# Nanobody variants against a DUF1878 family protein

Target, a DUF1878 family protein from Bacillaceae: MDINEVMKRMNKLEYHQKLLLKVIENRNLEFFKLIVEKSLTEREVKDFFRLCEELSMELEEQKAEGFVYFHPLYNKFKYGLHKNLEPKEVVQACLAQGLFSSLMSEFVKYP

Starting nanobody: QVQLVESGGGLVQAGGSLRLSCAASGFTSRIVNMAWYRQAPGKEREWVAAIDALTGSTRYADSVKGRFTISRDNAKNTVYLQMNSLKPEDTAVYYCNVFSISDTGALDLYWGQGTQVTVSA

Co-folded model of the target and the binder:
């Protein structure tokens, strides 16, 4: 398969991706929709999950130590996110699919 | 292979209780969360409750908050839905759902066969 055929297949996939996002609108799969819209790769999704899992564990530790204010964790989240991801959008998409619920329920409180 | 088997559905009078179970087996990918969905006749499938596999944190749809409780037995890889104060509007097929991620970042959703819950007036 030559590079021109690869590019044609990629263009068709991008077109189908946009159409599928419209089909998905009414299914409450907002995290999957976000991954598709922002064109994240599987590796980038893996990195995102690692970040959120680490922060979730830090949150549990800080709660156990009596902390009630988590703005520093939110800053770690913001600066650790993939460049294409907007923090507020990610928080809402995760909450919509029940992902990292404890972490995202705290983060939604911060601007 | 991956299997999700629901049980515990049935017929109950309004105000009654049921406990649904979902036994999960055959997973090779990391489970991210486990959830319950339901589908009433003629309606789209809707989310009911979810539990985070890492932290045990739970979330509920507004329509069931305070009446339903999701929990997990990690040793048996089983998720439960305790349904109290049942209303006729809760009548639906209830589906167990597992969200997983692989070593490479592949995302998968798995569904059980469903268990019928019928709440009579």
């Amino acid at each position: 398969m030559d590079i021109n055929e690869v590019m044609k297949r990629m263009n068709k996939l991008e077109y189908h991706q946009k159409l599928l996002l419209k089909v998905i609108e009414n299914r409450n799969l907002e995290f999957f929709k976000l991954i598709v819209e922002k064109s994240l790769t599987e590796r980038e999704v893996k990195d995102f999950f690692r970040l959120c899992e680490e922060l979730s564990m830090e949150l549990e530790e800080q709660k156990a130590e009596g902390f009630v204010y988590f703005h520093p964790l939110y800053n770690k989240f913001k600066y650790g996110l993939h460049k294409n991801l907007e923090p507020k959008e990610v928080v809402q998409a995760c909450l919509a699919q029940g992902l990292f619920s404890s972490l995202m329920s705290e983060f939604v409180k911060y601007p | 292979q991956v299997q999700l088997v629901e049980s515990g559905g049935g017929l109950v009078q309004a105000g009654g209780s049921l406990r649904l179970s979902c036994a999960a087996s055959g997973f090779t990918s990391r489970i991210v969360n486990m959830a319950w969905y339901r589908q009433a006749p003629g309606k789209e499938r809707e989310w009911v409750a979810a539990i985070d596999a890492l932290t045990g944190s739970t979330r509920y749809a507004d329509s069931v908050k305070g009446r339903f409780t999701i929990s997990r037995d990690n040793a048996k890889n089983t998720v439960y839905l305790q349904m109290n104060s049942l209303k006729p509007e809760d009548t639906a097929v209830y589906y167990c759902n597992v969200f997983s991620i692989s070593d490479t970042g592949a995302l998968d959703l798995y569904w059980g066969q469903g268990t019928q819950v019928t709440v009579s007036a």

The site spans target helices and loops. The binder's CDR3 covers a hydrophobic patch around target Phe32 and Phe49, while CDR1 and CDR2 reach target Glu53 and the stretch from Leu95 to Ser102.

Numbering is sequential along each chain, with no antibody scheme, and every swap is in the binder. All structures and outcomes come from computation, and none is measured.

## Variant 1

With Asn33Lys, Leu54Thr and Thr104Val, the binder is predicted to bind far worse than the start. Binder Asn33 originally hydrogen-bonds to the backbone of target Gln97 and Gly98, and Leu54 rests against target Glu53 and Met57. Both contacts may suffer, but the variant has no reliable pose to confirm it.

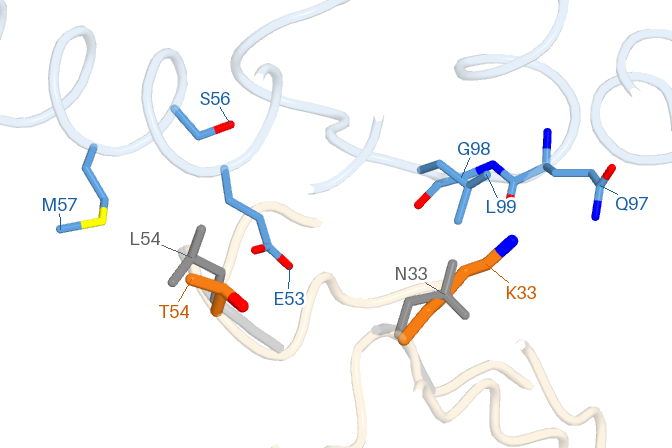
Asn33Lys and Leu54Thr overlaid on the earlier pose, with old side chains gray, new ones orange, and target residues including Met57 and Gly98 blue. The close-ups each come from a single predicted structure, whose polar contacts are dashed; a bond that most other predictions lack is treated as absent in the text.

## Variant 2

For Leu54Asp, Arg59Lys and Leu109Phe, the predicted outcome is a large loss of affinity. Placement is uncertain, though aspartate would bring a negative charge near target Glu53, and lysine might miss the arginine's hydrogen bond to the target Leu95 backbone.

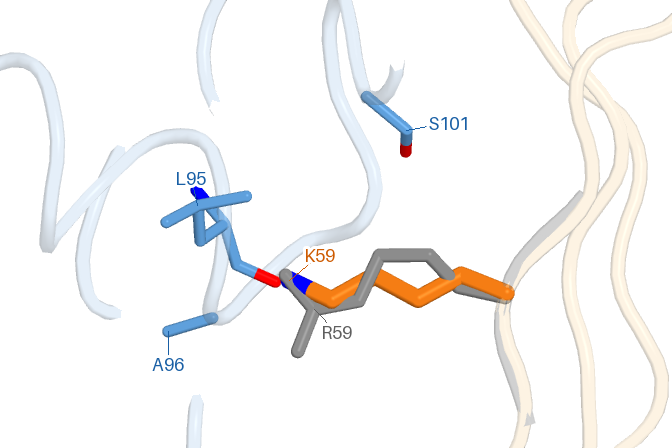
Arg59Lys overlaid on the earlier pose, near target Leu95 and Ser101.

## Variant 3

Modelled affinity following Gly105Phe, Ala106Gly and Leu109Ile turns out lower. Binder Leu109 lies against target Leu29 and Phe32. Isoleucine branches nearer the backbone and may fit less well, but the new contacts are unresolved.

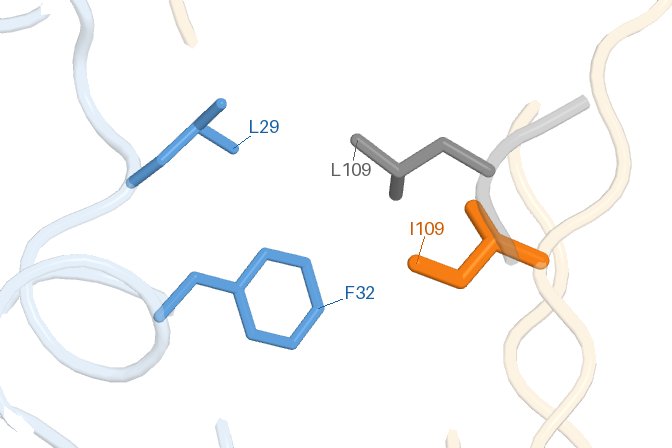
Leu109Ile beside target Leu29 and Phe32.

## Variant 4

If Val32Leu, Phe99Tyr and Ala106Asn are made, binding is expected to weaken. Binder Val32 meets target Phe49, and binder Phe99 meets target Phe32 and Leu99. Extra bulk or a buried hydroxyl could disturb this patch, although no dependable pose emerges.

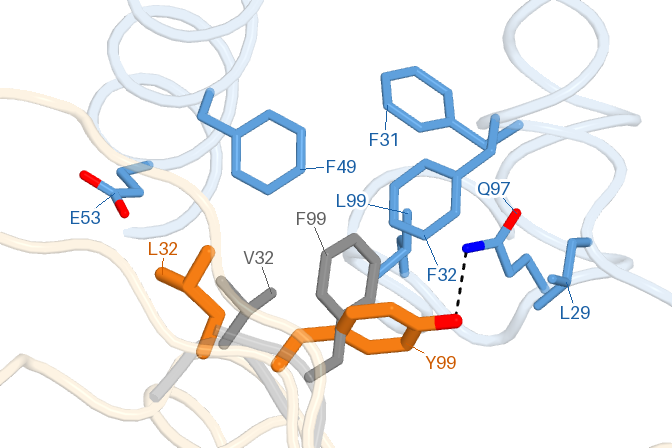
Phe99Tyr and Val32Leu near target Phe32, Phe49 and Leu99.

## Variant 5

Asn33His, Ser57Ala and Arg59Tyr give a predicted loss of affinity. All three original residues hydrogen-bond to target backbone, and alanine lacks the hydroxyl that probably links binder Ser57 to target Ser102. Where the replacements sit is unclear.

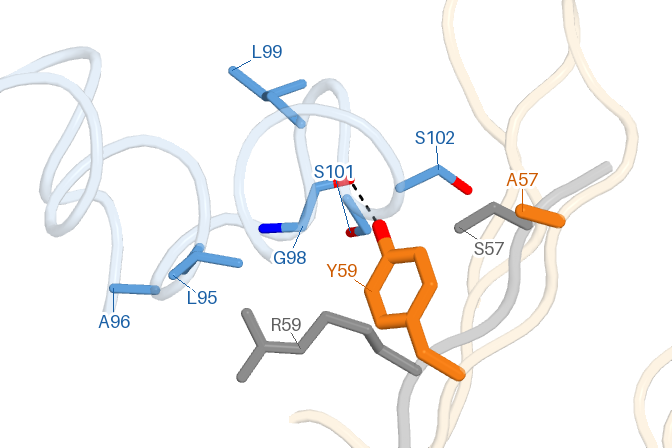
Arg59Tyr and Ser57Ala near target Leu95, Ser101 and Ser102.

## Variant 6

Computed affinity after Ser57Tyr, Arg59Lys and Gly105Leu is lower. The bonds to target Leu95 and Ser102 are again at risk, and leucine adds bulk where glycine skims target Val45. Without a trustworthy pose, the cause stays open.

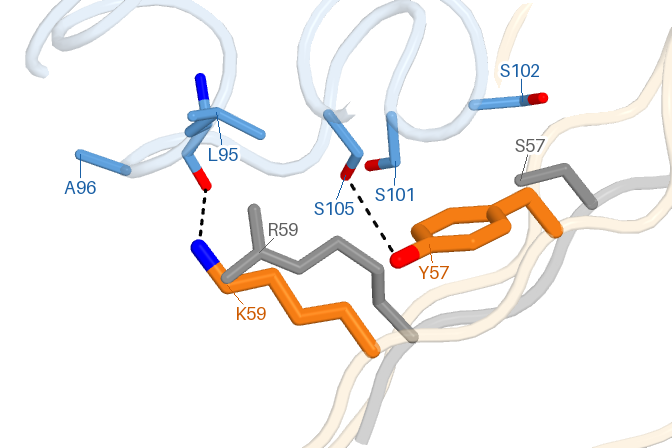
Ser57Tyr and Arg59Lys near target Leu95 and Ser102.

## Variant 7

With Asn33Tyr, Leu54Phe and Ile101Met, the binder is predicted to bind worse. The new rings may crowd target Gly98 and Met57, but the variant cannot be placed with confidence. The start remains the running best.

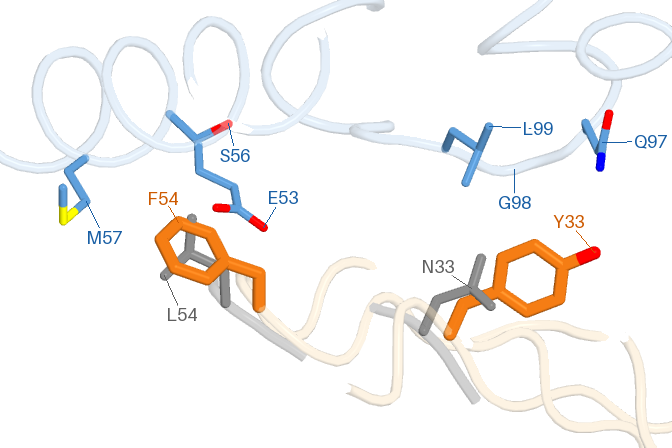
Asn33Tyr and Leu54Phe near target Glu53, Met57 and Gly98.

## Variant 8

For Ala50Ser, Arg59Gly and Ile101Leu, the predicted outcome is a gain of affinity. Binder Ser50 hydrogen-bonds to the target Gly98 backbone, where alanine has no steady contact. Gly59 gives up target Leu95, and Leu101 keeps target Phe49.

The binder's framework joins in, with Trp47 against target Gly98 and a backbone hydrogen bond between Arg45 and target Asn28, while binder Asn33 and Ser57 lose their bonds to target backbone. Removing the long arginine may let the nanobody settle differently, though no swap is isolated. This becomes the running best.

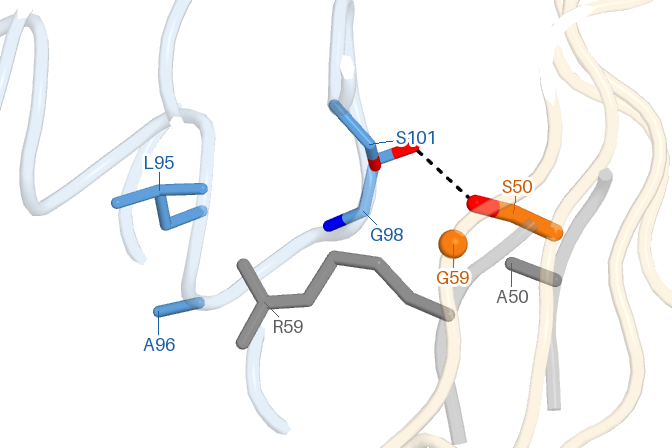
Arg59Gly and Ala50Ser near target Leu95, Gly98 and Ser101.

## Variant 9

Modelled affinity following Asn33Gln, Leu54Ala and Gly59Arg turns out much lower. No firm pose results. Alanine is probably too short to replace leucine against target Glu53 and Met57, and the returning arginine may undo the new seating.

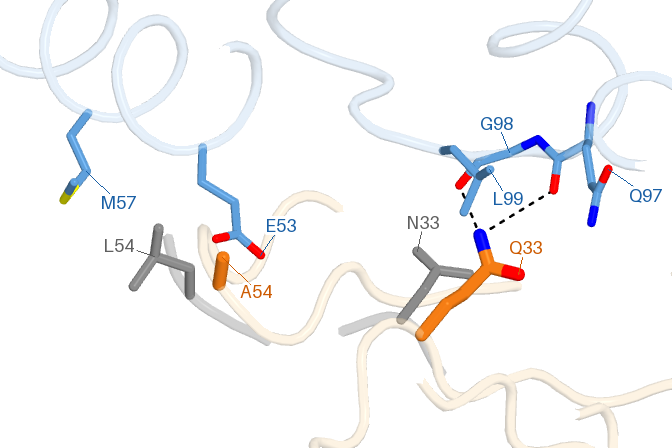
Asn33Gln and Leu54Ala near target Glu53, Met57 and Leu99.

## Variant 10

If Met34Arg, Thr55Val and Ser57Gly are made, the binder is expected to bind better. Val55 keeps threonine's contacts with target Ser56 and Glu60 and adds Met57, plausibly because a methyl suits methionine better than a hydroxyl does. Binder Gly57 loses serine's hydrogen bond to target Glu60, and position 34 makes no steady contact either way.

Elsewhere, binder Asn33 trades packing with target Leu99 for a bond to the Gly98 backbone, and binder Asp108 gains a salt bridge with target Lys22. All three swaps carry forward.

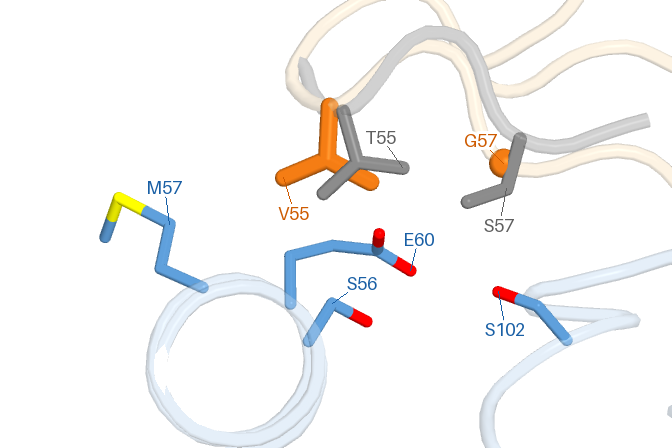
Thr55Val and Ser57Gly near target Ser56, Met57 and Glu60.

## Variant 11

Arg30Gln, Ala106Glu and Leu107Gly bring a large predicted loss of affinity. Glutamine drops the salt bridge with target Glu53, and glutamate lands near the like charge of target Glu42. Glycine only grazes target Phe49, whereas leucine covers it along with Leu19, Phe32 and Val45. The pose shifts, and any of the three could be responsible.

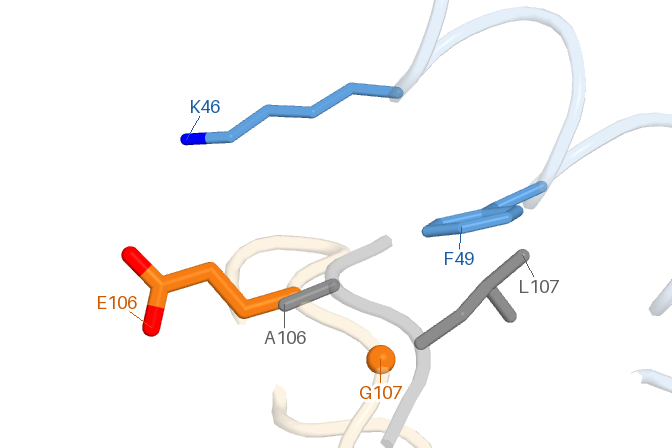
Leu107Gly and Ala106Glu with target Lys46 and Phe49, the old binder overlaid on the new pose.

## Variant 12

Computed affinity after Gly57Asp, Gly59Pro and Asp103Phe is far lower. Asp57 gains hydrogen bonds to target Ser102 but sits near target Glu60. Pro59 presses on target Ser101, and Phe103 retains the backbone bond to target Lys46. Binder Trp47 loses target Gly98, and binder Ser50 loses its hydrogen bonds. These losses and charge repulsion may outweigh the additions.

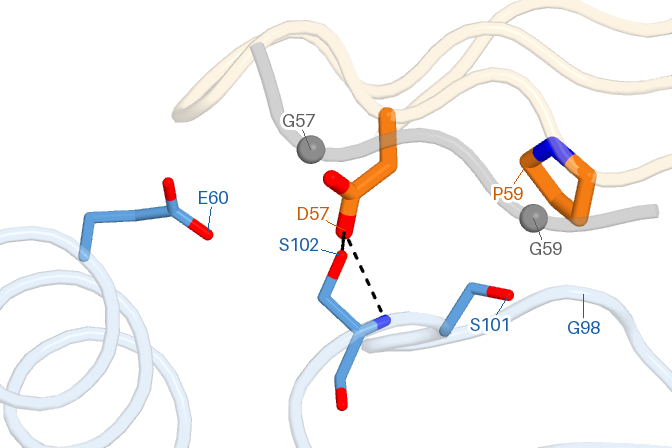
Gly57Asp and Gly59Pro near target Glu60, Ser101 and Ser102.

## Variant 13

With Arg30Tyr, Asp52Leu and Asp103Leu, binding is predicted to be far worse. Tyrosine cannot replace arginine's salt bridge with target Glu53, a plausible cost, but the pose is too uncertain to assign blame.

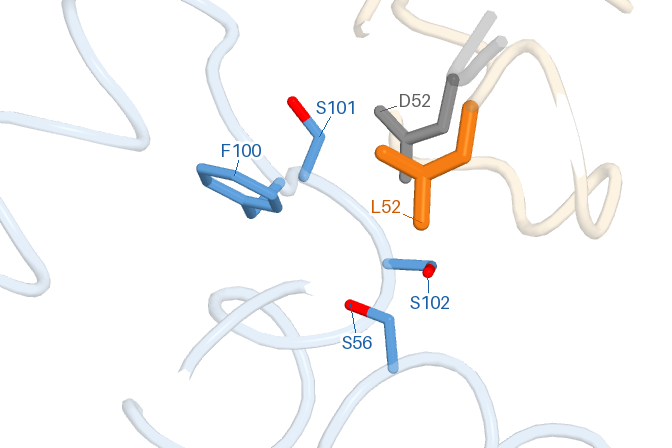
Asp52Leu near target Phe100, Ser101 and Ser102.

## Variant 14

For Asp52Val, Thr104Glu and Asp108Arg, the predicted outcome is a steep loss of affinity. Valine gains packing against target Phe100, but the charge reversal at 108 removes the salt bridge with target Lys22, which may matter more. Binder Leu54, Gly105 and Leu107 also lose contacts with target Glu53, Tyr15 and Leu19, respectively.

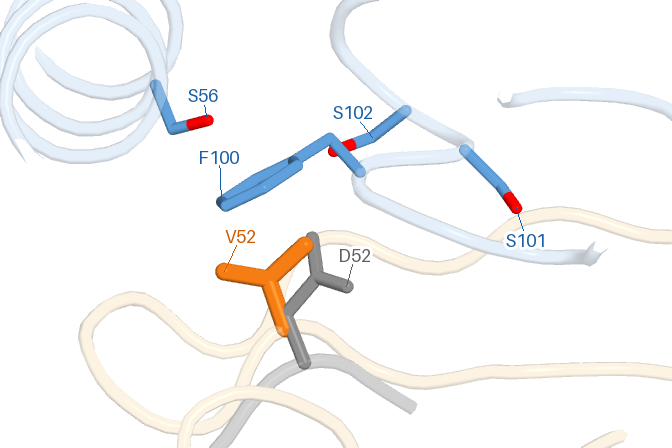
Asp52Val near target Ser56 and Phe100.

## Variant 15

Modelled affinity following Gly57Thr, Asp103His and Leu109His turns out much lower. Polar histidine is probably a poor substitute for leucine against target Leu29 and Phe32, though no credible pose is available to check.

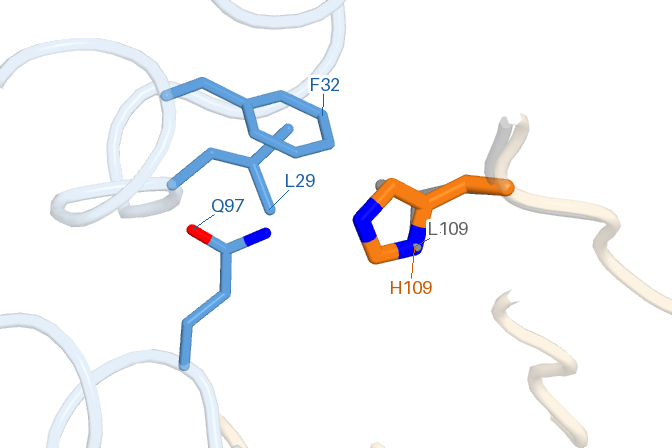
Leu109His overlaid on the earlier pose, beside target Leu29 and Phe32.

## Variant 16

If Ser50Ala, Asp103Ser and Leu107Met are made, binding is expected to improve. Met107 keeps leucine's hydrophobic partners and adds target Phe31, so its longer, flexible chain may fill the patch better. Ser103 preserves the backbone bond to target Lys46, and Ala50 still touches target Gly98 without serine's hydrogen bonds. The three together form the new running best.

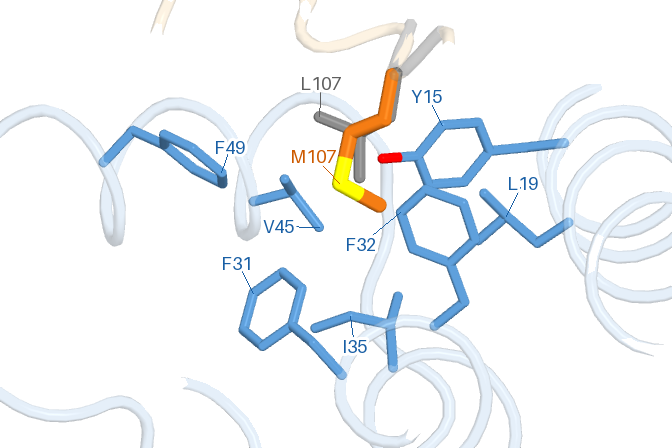
Leu107Met among target Leu19, Phe31, Phe32, Val45 and Phe49.

## Variant 17

Val55Asp, Thr58Ser and Leu101Ile give a predicted loss of affinity. Asp55 faces the like charge of target Glu60, and both it and binder Leu54 lose target Met57. Contacts at binder positions 58 and 101 change little. New hydrogen bonds from binder Asn33, Asp52 and Thr104 apparently fail to compensate.

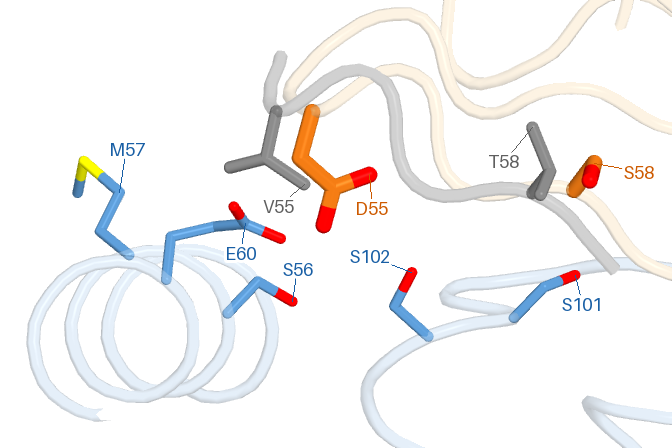
Val55Asp and Thr58Ser near target Met57, Glu60 and Ser101.

## Variant 18

Computed affinity after Arg30Lys, Asn33Thr and Val55Glu is far lower. Lysine keeps the salt bridge with target Glu53, but threonine loses the bond to target Gly98. Glu55 gives up target Ser56 and Met57 and lies against acidic Glu60. The latter two swaps seem the likelier causes.

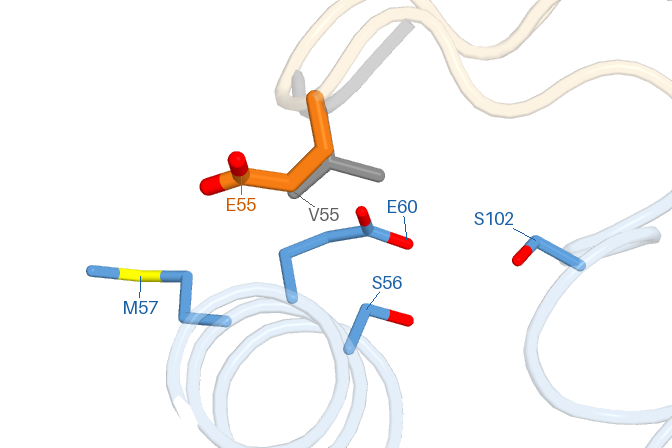
Val55Glu near target Ser56, Met57 and Glu60.

## The resulting design

The overall best is variant 16: QVQLVESGGGLVQAGGSLRLSCAASGFTSRIVNRAWYRQAPGKEREWVAAIDALVGGTGYADSVKGRFTISRDNAKNTVYLQMNSLKPEDTAVYYCNVFSLSSTGAMDLYWGQGTQVTVSA

It carries Met34Arg, Thr55Val, Ser57Gly, Arg59Gly, Ile101Leu, Asp103Ser and Leu107Met. It is predicted to bind far better than the start, with a confidently modelled interface.

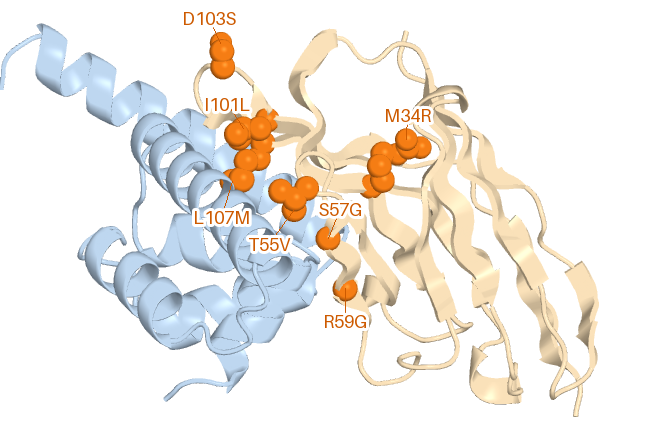
The final complex, with the target pale blue, the binder pale orange, and side chains that differ from the start as orange spheres.

## What this target wants

Because swaps always come in groups, preferences at single positions are inferences. The predictions favor hydrophobic cover for the patch around target Phe32 and Phe49, supplied by binder Val32, Phe99, Leu101, Met107 and Leu109. They also favor aliphatic side chains at binder positions 54 and 55, against target Met57.

Around that core, they favor a positive residue at binder 30 for target Glu53, a negative one at 108 for target Lys22, and asparagine at 33 for the target Gly98 backbone. Small residues at binder 50, 57 and 59 appear to suit the neighboring target loop, which framework Trp47 also touches. Binder position 103 keeps its backbone bond with several different side chains.

The predictions disfavor acidic swaps near target Glu42, Glu53 or Glu60, shrinking the hydrophobic contacts or making them polar, and breaking either salt bridge. Extra hydrogen bonds do not appear to make up for lost packing combined with a clash of like charges.